Designing a minibinder for carnitinyl-CoA dehydratase

The target is carnitinyl-CoA dehydratase from Cytophagales.

Target sequence: MRFYTRNDISEFGNIRFLNIKAMVDGPVFRITLNRPEKRNAFTPAMACEITFALAYAHYTSDIRCVILNAVGPVFCAGADLDAFHNPGAYPGNPAIPAPAAPITLGVAFAELHKPCIAQVEGPVFAGGFLLIGGATFVVSSREVTFSLPEVKRGIWPMQVMASLVKIMPLRKVLEFAITGRVYSAEEALEMGLITHISTREDIVNEVEKLAAIICENAPYAIQAGMEALYQLSDIPERDRHAYLKDQLDKILKSEDSVEGILAFREKRKPVWKGR

Starting binder: MSIVQELKEILQELGEMEIDVMELINIVPSDSEEKKIYDAELDILFKIRRRVSDIKYEVKENS

Predicted complex (target, then binder):
């Protein structure tokens, strides 16, 4: 994680977050967007808090899954433009260390290297796709809408493109960005923007079931696999199979690989150590 | 045009109004009376969209 080190997150338990909630519940770590009066538009300070929480999840071996949700009727309205243009009026959280590089939320989510479920119960706009575009799973209630309206304001949604081209076909990314129109949850599912549709009544339970499935599987293998996939774009295509074989050889030496085989042979549930 | 298609078009229009009101919120002072009015309007639009979406799904399920 390029923004924070393991030493930076050592004080996590004593942090009072200003713009998010962060809660550990066994192997699940919940990050809750908590600026509902501003429709969860993120400030530089809020982006810093989200990134610090993601770094904590990344370095904490007992955390196997992140759930991202939001307070209020909107999931995320994007960047708080006033805050980015007038940062002095929006104080940071002094308890959080300065990041080692300028925060890029898309990179922060990409470098988590653990499953992240976005639980989406309200609309997502503009820069909000830096958050859900970096999630592994996006579970939306069926009345939610999605839009990238920047072209209606004479601008282009530049940073979100890096996330979106990884999760859906380029033609669909271009359609989404060029039209600037509102997409239903059904349309979002069809184009690959989200992974699951639920109802307002069932979404919490469905997200919890998905998190439970994730947490039953080998955390070291999942993290190593996700990291290898992230690095793959920097590997020349002719070398990718050799690279992936080397990554598999490392996984096969893990304690969890040995435990998985032993537990299967003994007809018992494996006990994962994350190493 | 079918009832479901009519409802989809209404949902599209409501979503466009939500985007426009959110832009108005972004350009007015954060402590202004205009912001309070636009915040209230946006909340009403969300509630209407939710109800229209529920009706659309009920119609689809019964067709």

Every structure and outcome here comes from comparing computed models, and none has been measured.

1. Problem: Are the binder swaps G15L and Y57A likely to hurt the interaction with the target? Solution: Yes, badly, and the model can no longer place the binder reliably. G15, in the first helix, only grazes target V182. Y57, in the second, lies against target R142 and E186 and hydrogen-bonds to the latter. Leucine may crowd the first site, while alanine removes the ring from the second. The starting design remains the current lead.

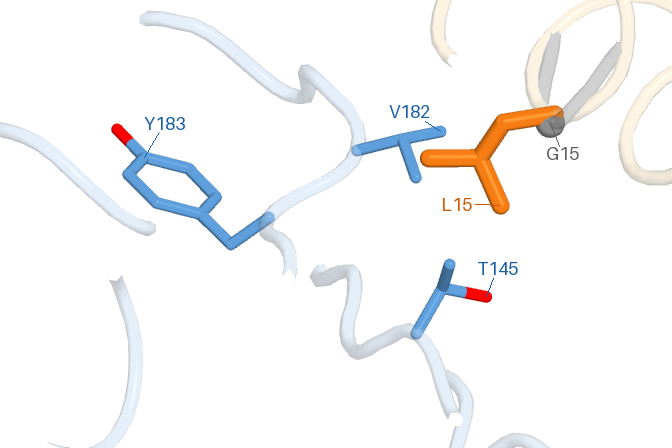
G15L laid onto the earlier pose near target T145, V182 and Y183, with the old side chain gray, the new one orange and the target's residues blue. Each close-up shows one of several predicted models, with close polar atoms joined by dashes; the discussion ignores those that don't recur across predictions.

2. Problem: With E16M, R49H and R50E, is the predicted binder stronger or weaker than the current lead? Solution: Much weaker. M16 touches target K152 and V182 but gives up the salt bridge to K152. H49 keeps arginine's contacts with target T145 and the E143 backbone. R50 sits uneasily near target R200, but E50 meets a like charge of its own in E143. The lost bridge and new repulsion may both contribute.

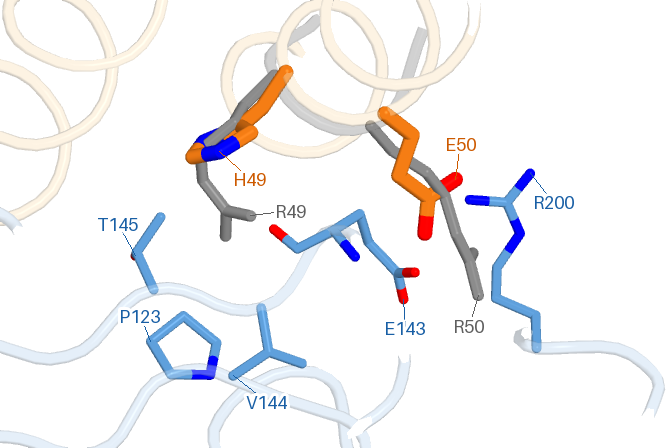
R49H and R50E with target P123, E143, V144, T145 and R200.

3. Problem: Do M22L and N26F weaken predicted binding? Solution: No, they strengthen it. On the first helix, L22 keeps methionine's contacts with target A77 and F125 and adds R39. N26 has no steady partner, whereas F26 rests against target A41 and A77. Covering this nonpolar patch probably helps, and both swaps carry forward in the current lead.

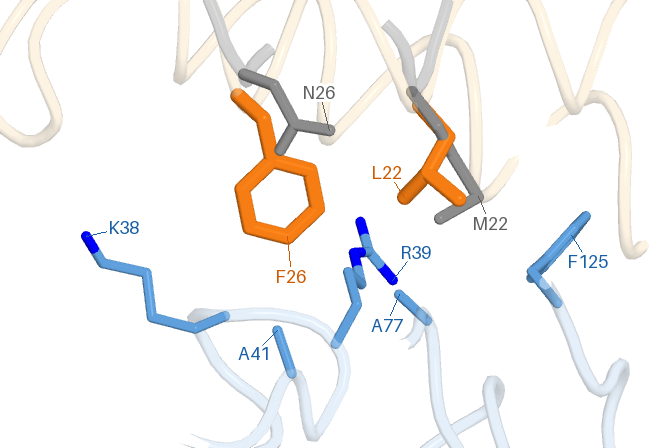
M22L and N26F with target K38, R39, A41, A77 and F125.

4. Problem: Is predicted binding preserved, improved or reduced after D20W, L22I and Y57E? Solution: Greatly reduced, with no dependable binding position. Tryptophan cannot reproduce D20's salt bridge to target R153, and isoleucine reshapes the contact with target A77 and F125. Glutamate replaces a ring with a negative charge beside target E186. Any of these could be responsible.

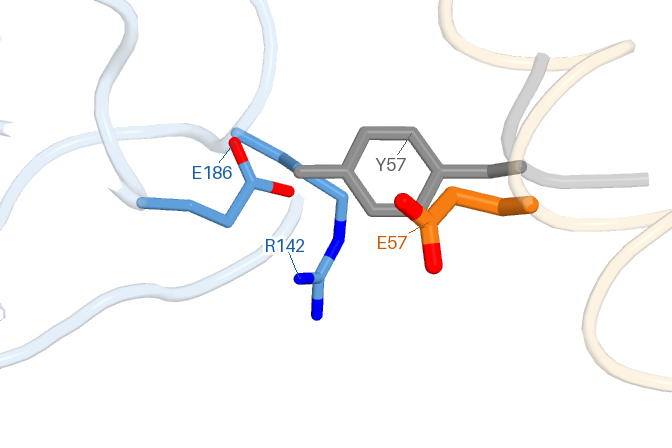
Y57E with target R142 and E186.

5. Problem: Does the design with E23R and S53T retain less predicted affinity than the current lead? Solution: Yes, it retains less. R23 still touches target R153, but like charges replace a salt bridge, and binder D20 loses its own bridge there. T53 keeps target E143 and adds R142, whose salt bridge shifts from binder E61 to D54. Losing both acidic links to R153 is a plausible cause.

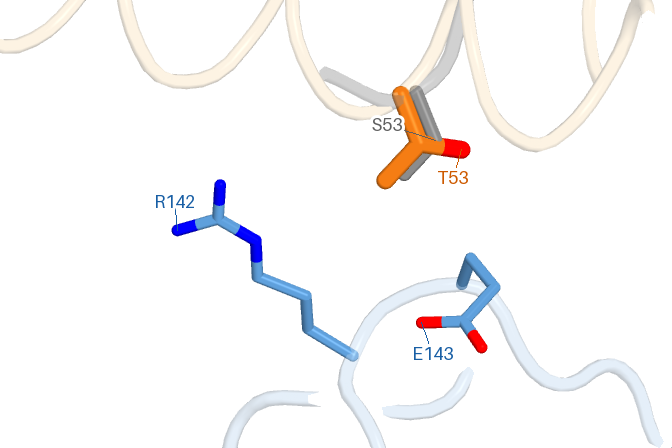
S53T with target R142 and E143.

6. Problem: Would you expect Q12I, S53L and K60E to harm the interaction? Solution: Yes, severely, and the modelled placement becomes uncertain. Q12 only skims target R181 and V182. Leucine may be too bulky where S53 meets target E143, and K60E turns a salt bridge with target E186 into a likely repulsion.

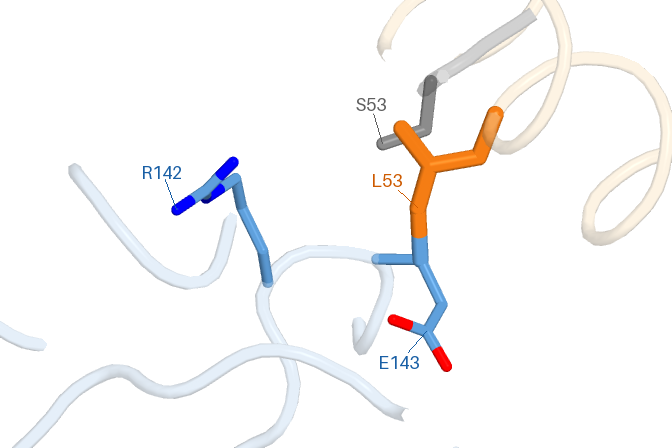
S53L with target R142 and E143.

7. Problem: Would G15V and Y57D give a stronger or weaker binder in the model? Solution: Far weaker, with no trustworthy docking. Valine adds bulk near target V182, and aspartate puts a short acid where the ring meets target R142 and E186. As in design 1, the two positions change together, so their effects cannot be separated.

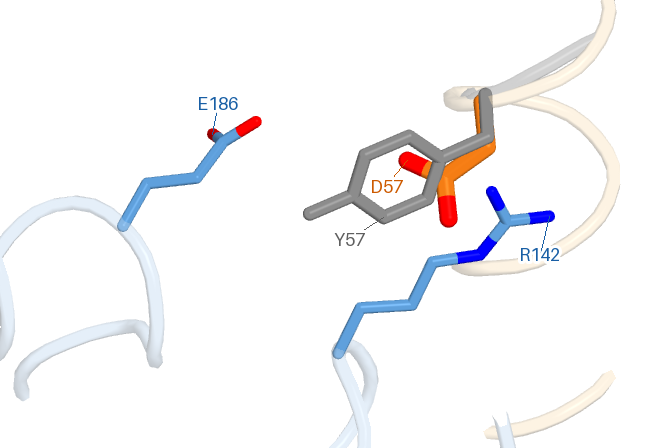
Y57D laid onto the earlier pose beside target R142 and E186.

8. Problem: Do S30Q, F46Y and Y57K make this a weaker predicted binder? Solution: Yes, much weaker, and its position is unresolved. S30, in the binder's loop, only brushes target K38. Tyrosine adds a hydroxyl where F46 meets nonpolar target P73, V74 and P123. Lysine could pair with target E186, but it lacks the ring and may repel target R142.

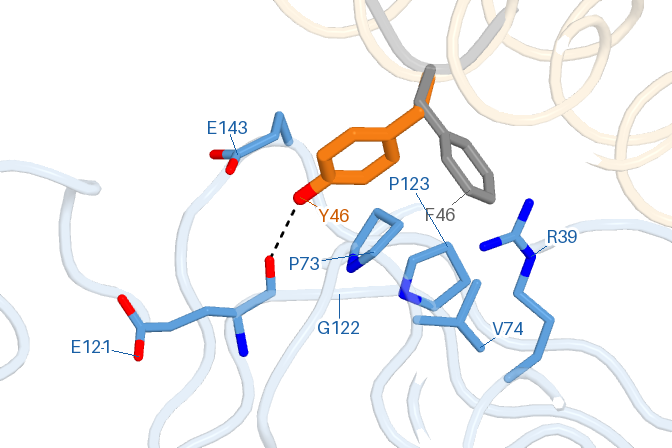
F46Y with target R39, P73, V74, E121, G122, P123 and E143.

9. Problem: Do L22E and D54Q preserve, improve or reduce modelled binding? Solution: They reduce it sharply, leaving no convincing complex. Glutamate brings charge to the nonpolar contact with target A77 and F125, which is probably costly. Glutamine removes the charge behind D54's salt bridge to target R200.

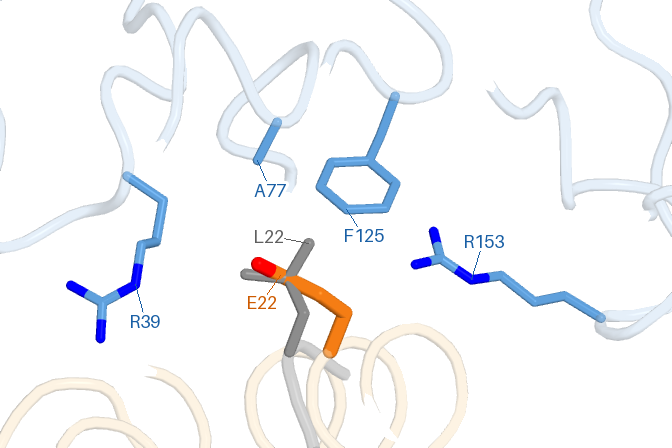
L22E with target R39, A77, F125 and R153.

10. Problem: With E18N and D39N, is less affinity expected than for the current lead? Solution: Yes, far less, and the binder finds no reliable placement. Binder D39 forms a salt bridge and a backbone hydrogen bond with target R39, and neutral asparagine cannot supply that bridge. E18 hardly reaches target P123 and T145, so its contacts explain little.

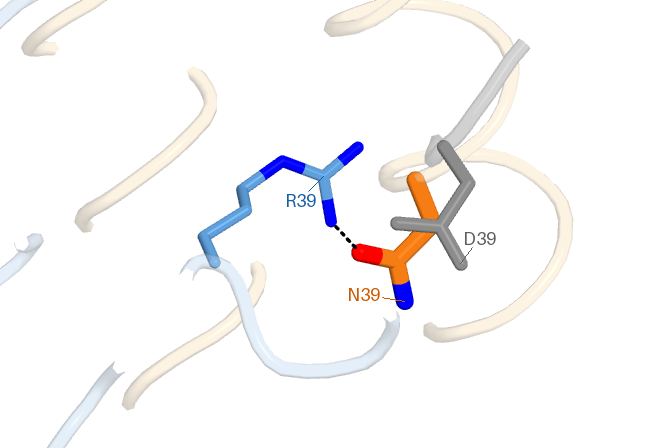
D39N with target R39.

11. Problem: Are E16D and D43M likely to hurt the interaction? Solution: Yes, they likely do. The shorter D16 still bridges to target K152. M43 trades a salt bridge with target R39 for contact with target P73, and binder D39 loses its backbone hydrogen bond to R39. A looser hold on that arginine may explain the decline.

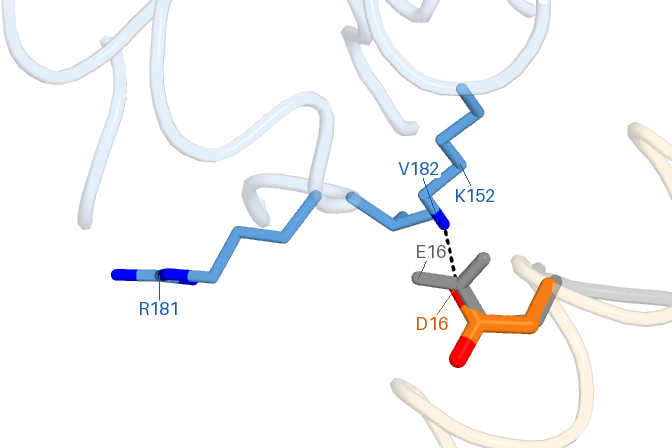
E16D with target K152, R181 and V182.

12. Problem: If E23D, D39N and Y57W are made, is the prediction stronger or weaker binding? Solution: Weaker. D23 still bridges to target R153 but lies less snugly against it, and binder D20 loses its bridge. N39 hydrogen-bonds to target R39 without pairing charges. W57 still covers target R142 and E186, minus tyrosine's hydrogen bond. Binder L22 also leaves target A77, and binder F26 trades target A41 for L81. Several small losses may add up.

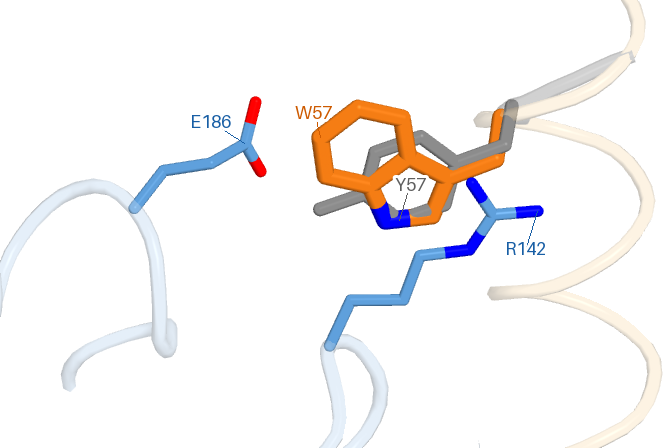
Y57W with target R142 and E186.

13. Problem: Is the binder predicted to be weaker with E23D, Y57M and E61Q? Solution: Yes, far weaker, with its placement in doubt. Methionine has no flat ring to lay against target R142 and E186, and glutamine cannot keep E61's salt bridge to R142. Design 12 stays docked with E23D, so suspicion falls more on these two swaps.

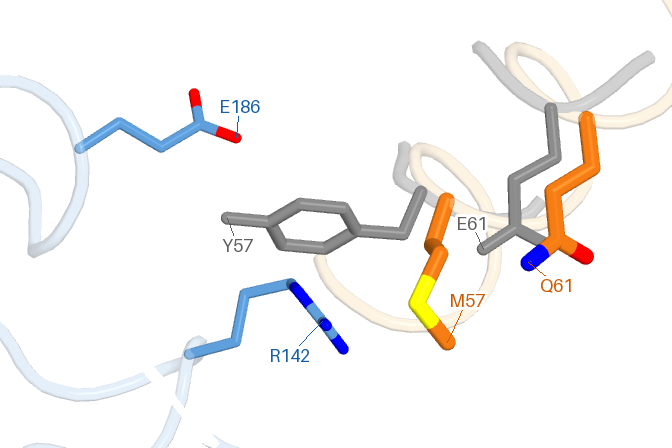
Y57M and E61Q with target R142 and E186.

14. Problem: After K35R and L42K, is expected binding preserved, improved or reduced? Solution: Heavily reduced, and the model settles on no clear arrangement. K35 hydrogen-bonds to the backbone of target E37, which arginine could also do in principle. L42 leans against target R39, so a positive lysine there seems the likelier problem.

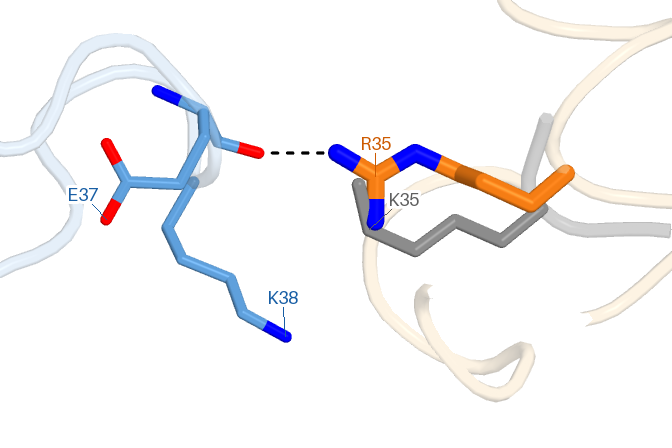
K35R with target E37 and K38.

15. Problem: Do G15Y, E16N and L42Q leave less predicted affinity than the current lead has? Solution: Yes, much less, with no credible docking. Tyrosine may not fit near target V182, and asparagine forfeits the salt bridge to target K152. Glutamine makes the contact with target R39 more polar. No single swap can be blamed.

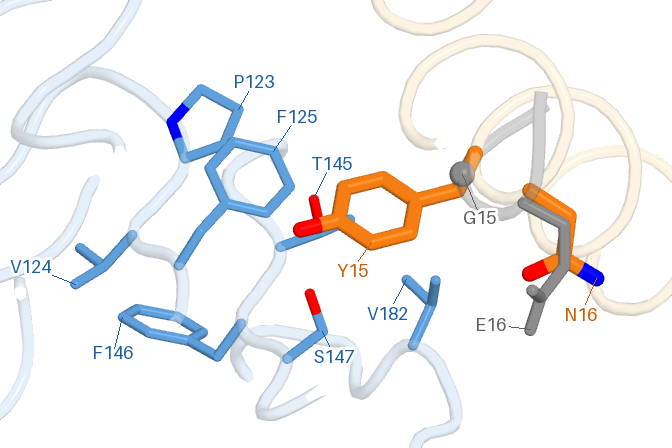
G15Y and E16N laid onto the earlier pose near target P123, V124, F125, T145, F146, S147 and V182.

16. Problem: Should S30D, F46L and Y57W be expected to hurt the interaction? Solution: No, they should help. D30 turns a glancing contact with target K38 into a salt bridge. L46 keeps target P73 and P123 but lets go of V74, and W57 keeps a ring against target R142 and E186. The new bridge is a plausible source of the gain, though no swap is tested alone. All three join the current lead.

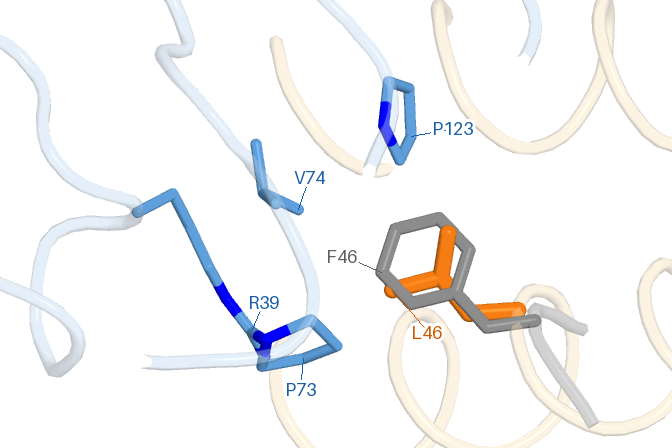
F46L with target R39, P73, V74 and P123.

17. Problem: Would you predict a stronger or weaker binder from E23D and D39K? Solution: Much weaker. D23 keeps both the close contact and the salt bridge with target R153. K39 hydrogen-bonds to the backbone of target E37 and keeps its backbone bond to target R39, but the salt bridge is gone. Binder K35 also sits near target K38, suggesting too much positive charge at this loop.

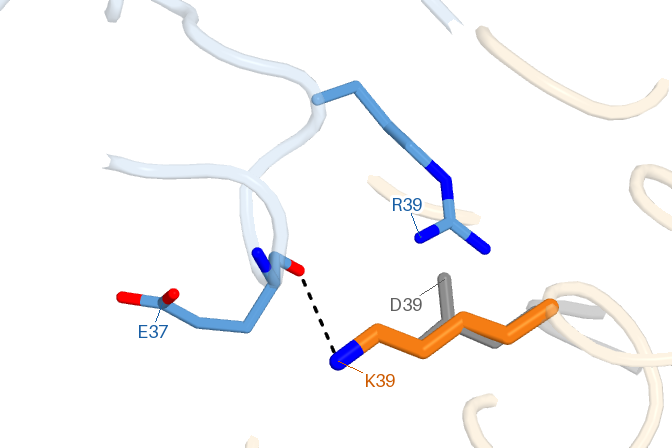
D39K with target E37 and R39.

18. Problem: Do I19V and D39K weaken the binder in the model? Solution: Yes, greatly. The smaller V19 keeps target F125 and P149 but no longer reaches V182. K39 again gives up the salt bridge to target R39. Two large declines sharing D39K point toward the charge reversal, although valine may contribute.

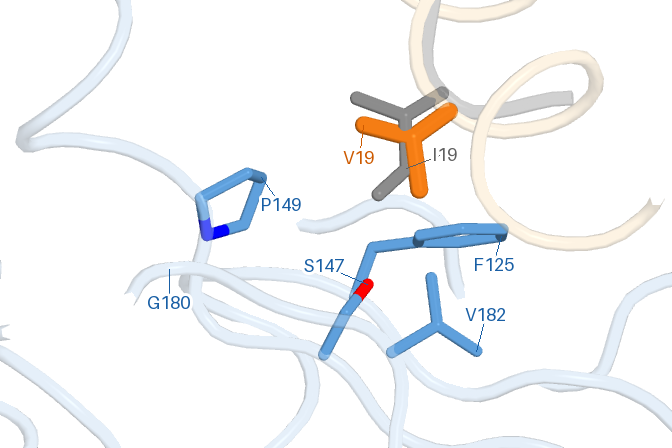
I19V with target F125, S147, P149, G180 and V182.

The best predicted binder overall is design 16, which carries M22L, N26F, S30D, F46L and Y57W and has a confidently modelled interface.

Final binder: MSIVQELKEILQELGEMEIDVLELIFIVPDDSEEKKIYDAELDILLKIRRRVSDIKWEVKENS

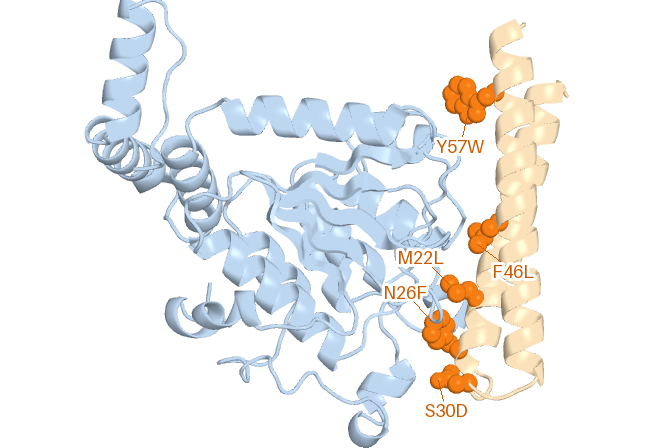
The final complex, with the target pale blue, the binder pale orange and side chains that differ from the start as orange spheres.

The predictions favor nonpolar binder side chains on the target's nonpolar patches: I19 against F125, P149 and V182, L22 and F26 around A77, and L46 against P73 and P123. They also favor an aromatic ring at binder position 57, over target R142 and E186. Every design without that ring loses its reliable placement, though each carries other swaps too.

Around these contacts, the models favor acids facing the target's basic residues: E16 for K152, D20 and E23 for R153, D30 for K38, D39 and D43 for R39, D54 for R200 and E61 for R142. Binder K56 supplies the opposite pairing with target E186. With the caution that all swaps are tested in groups, the predictions argue against neutralizing or reversing these acids, especially D39. They also disfavor enlarging binder G15 or S53, putting charge at position 22, or making position 42 polar.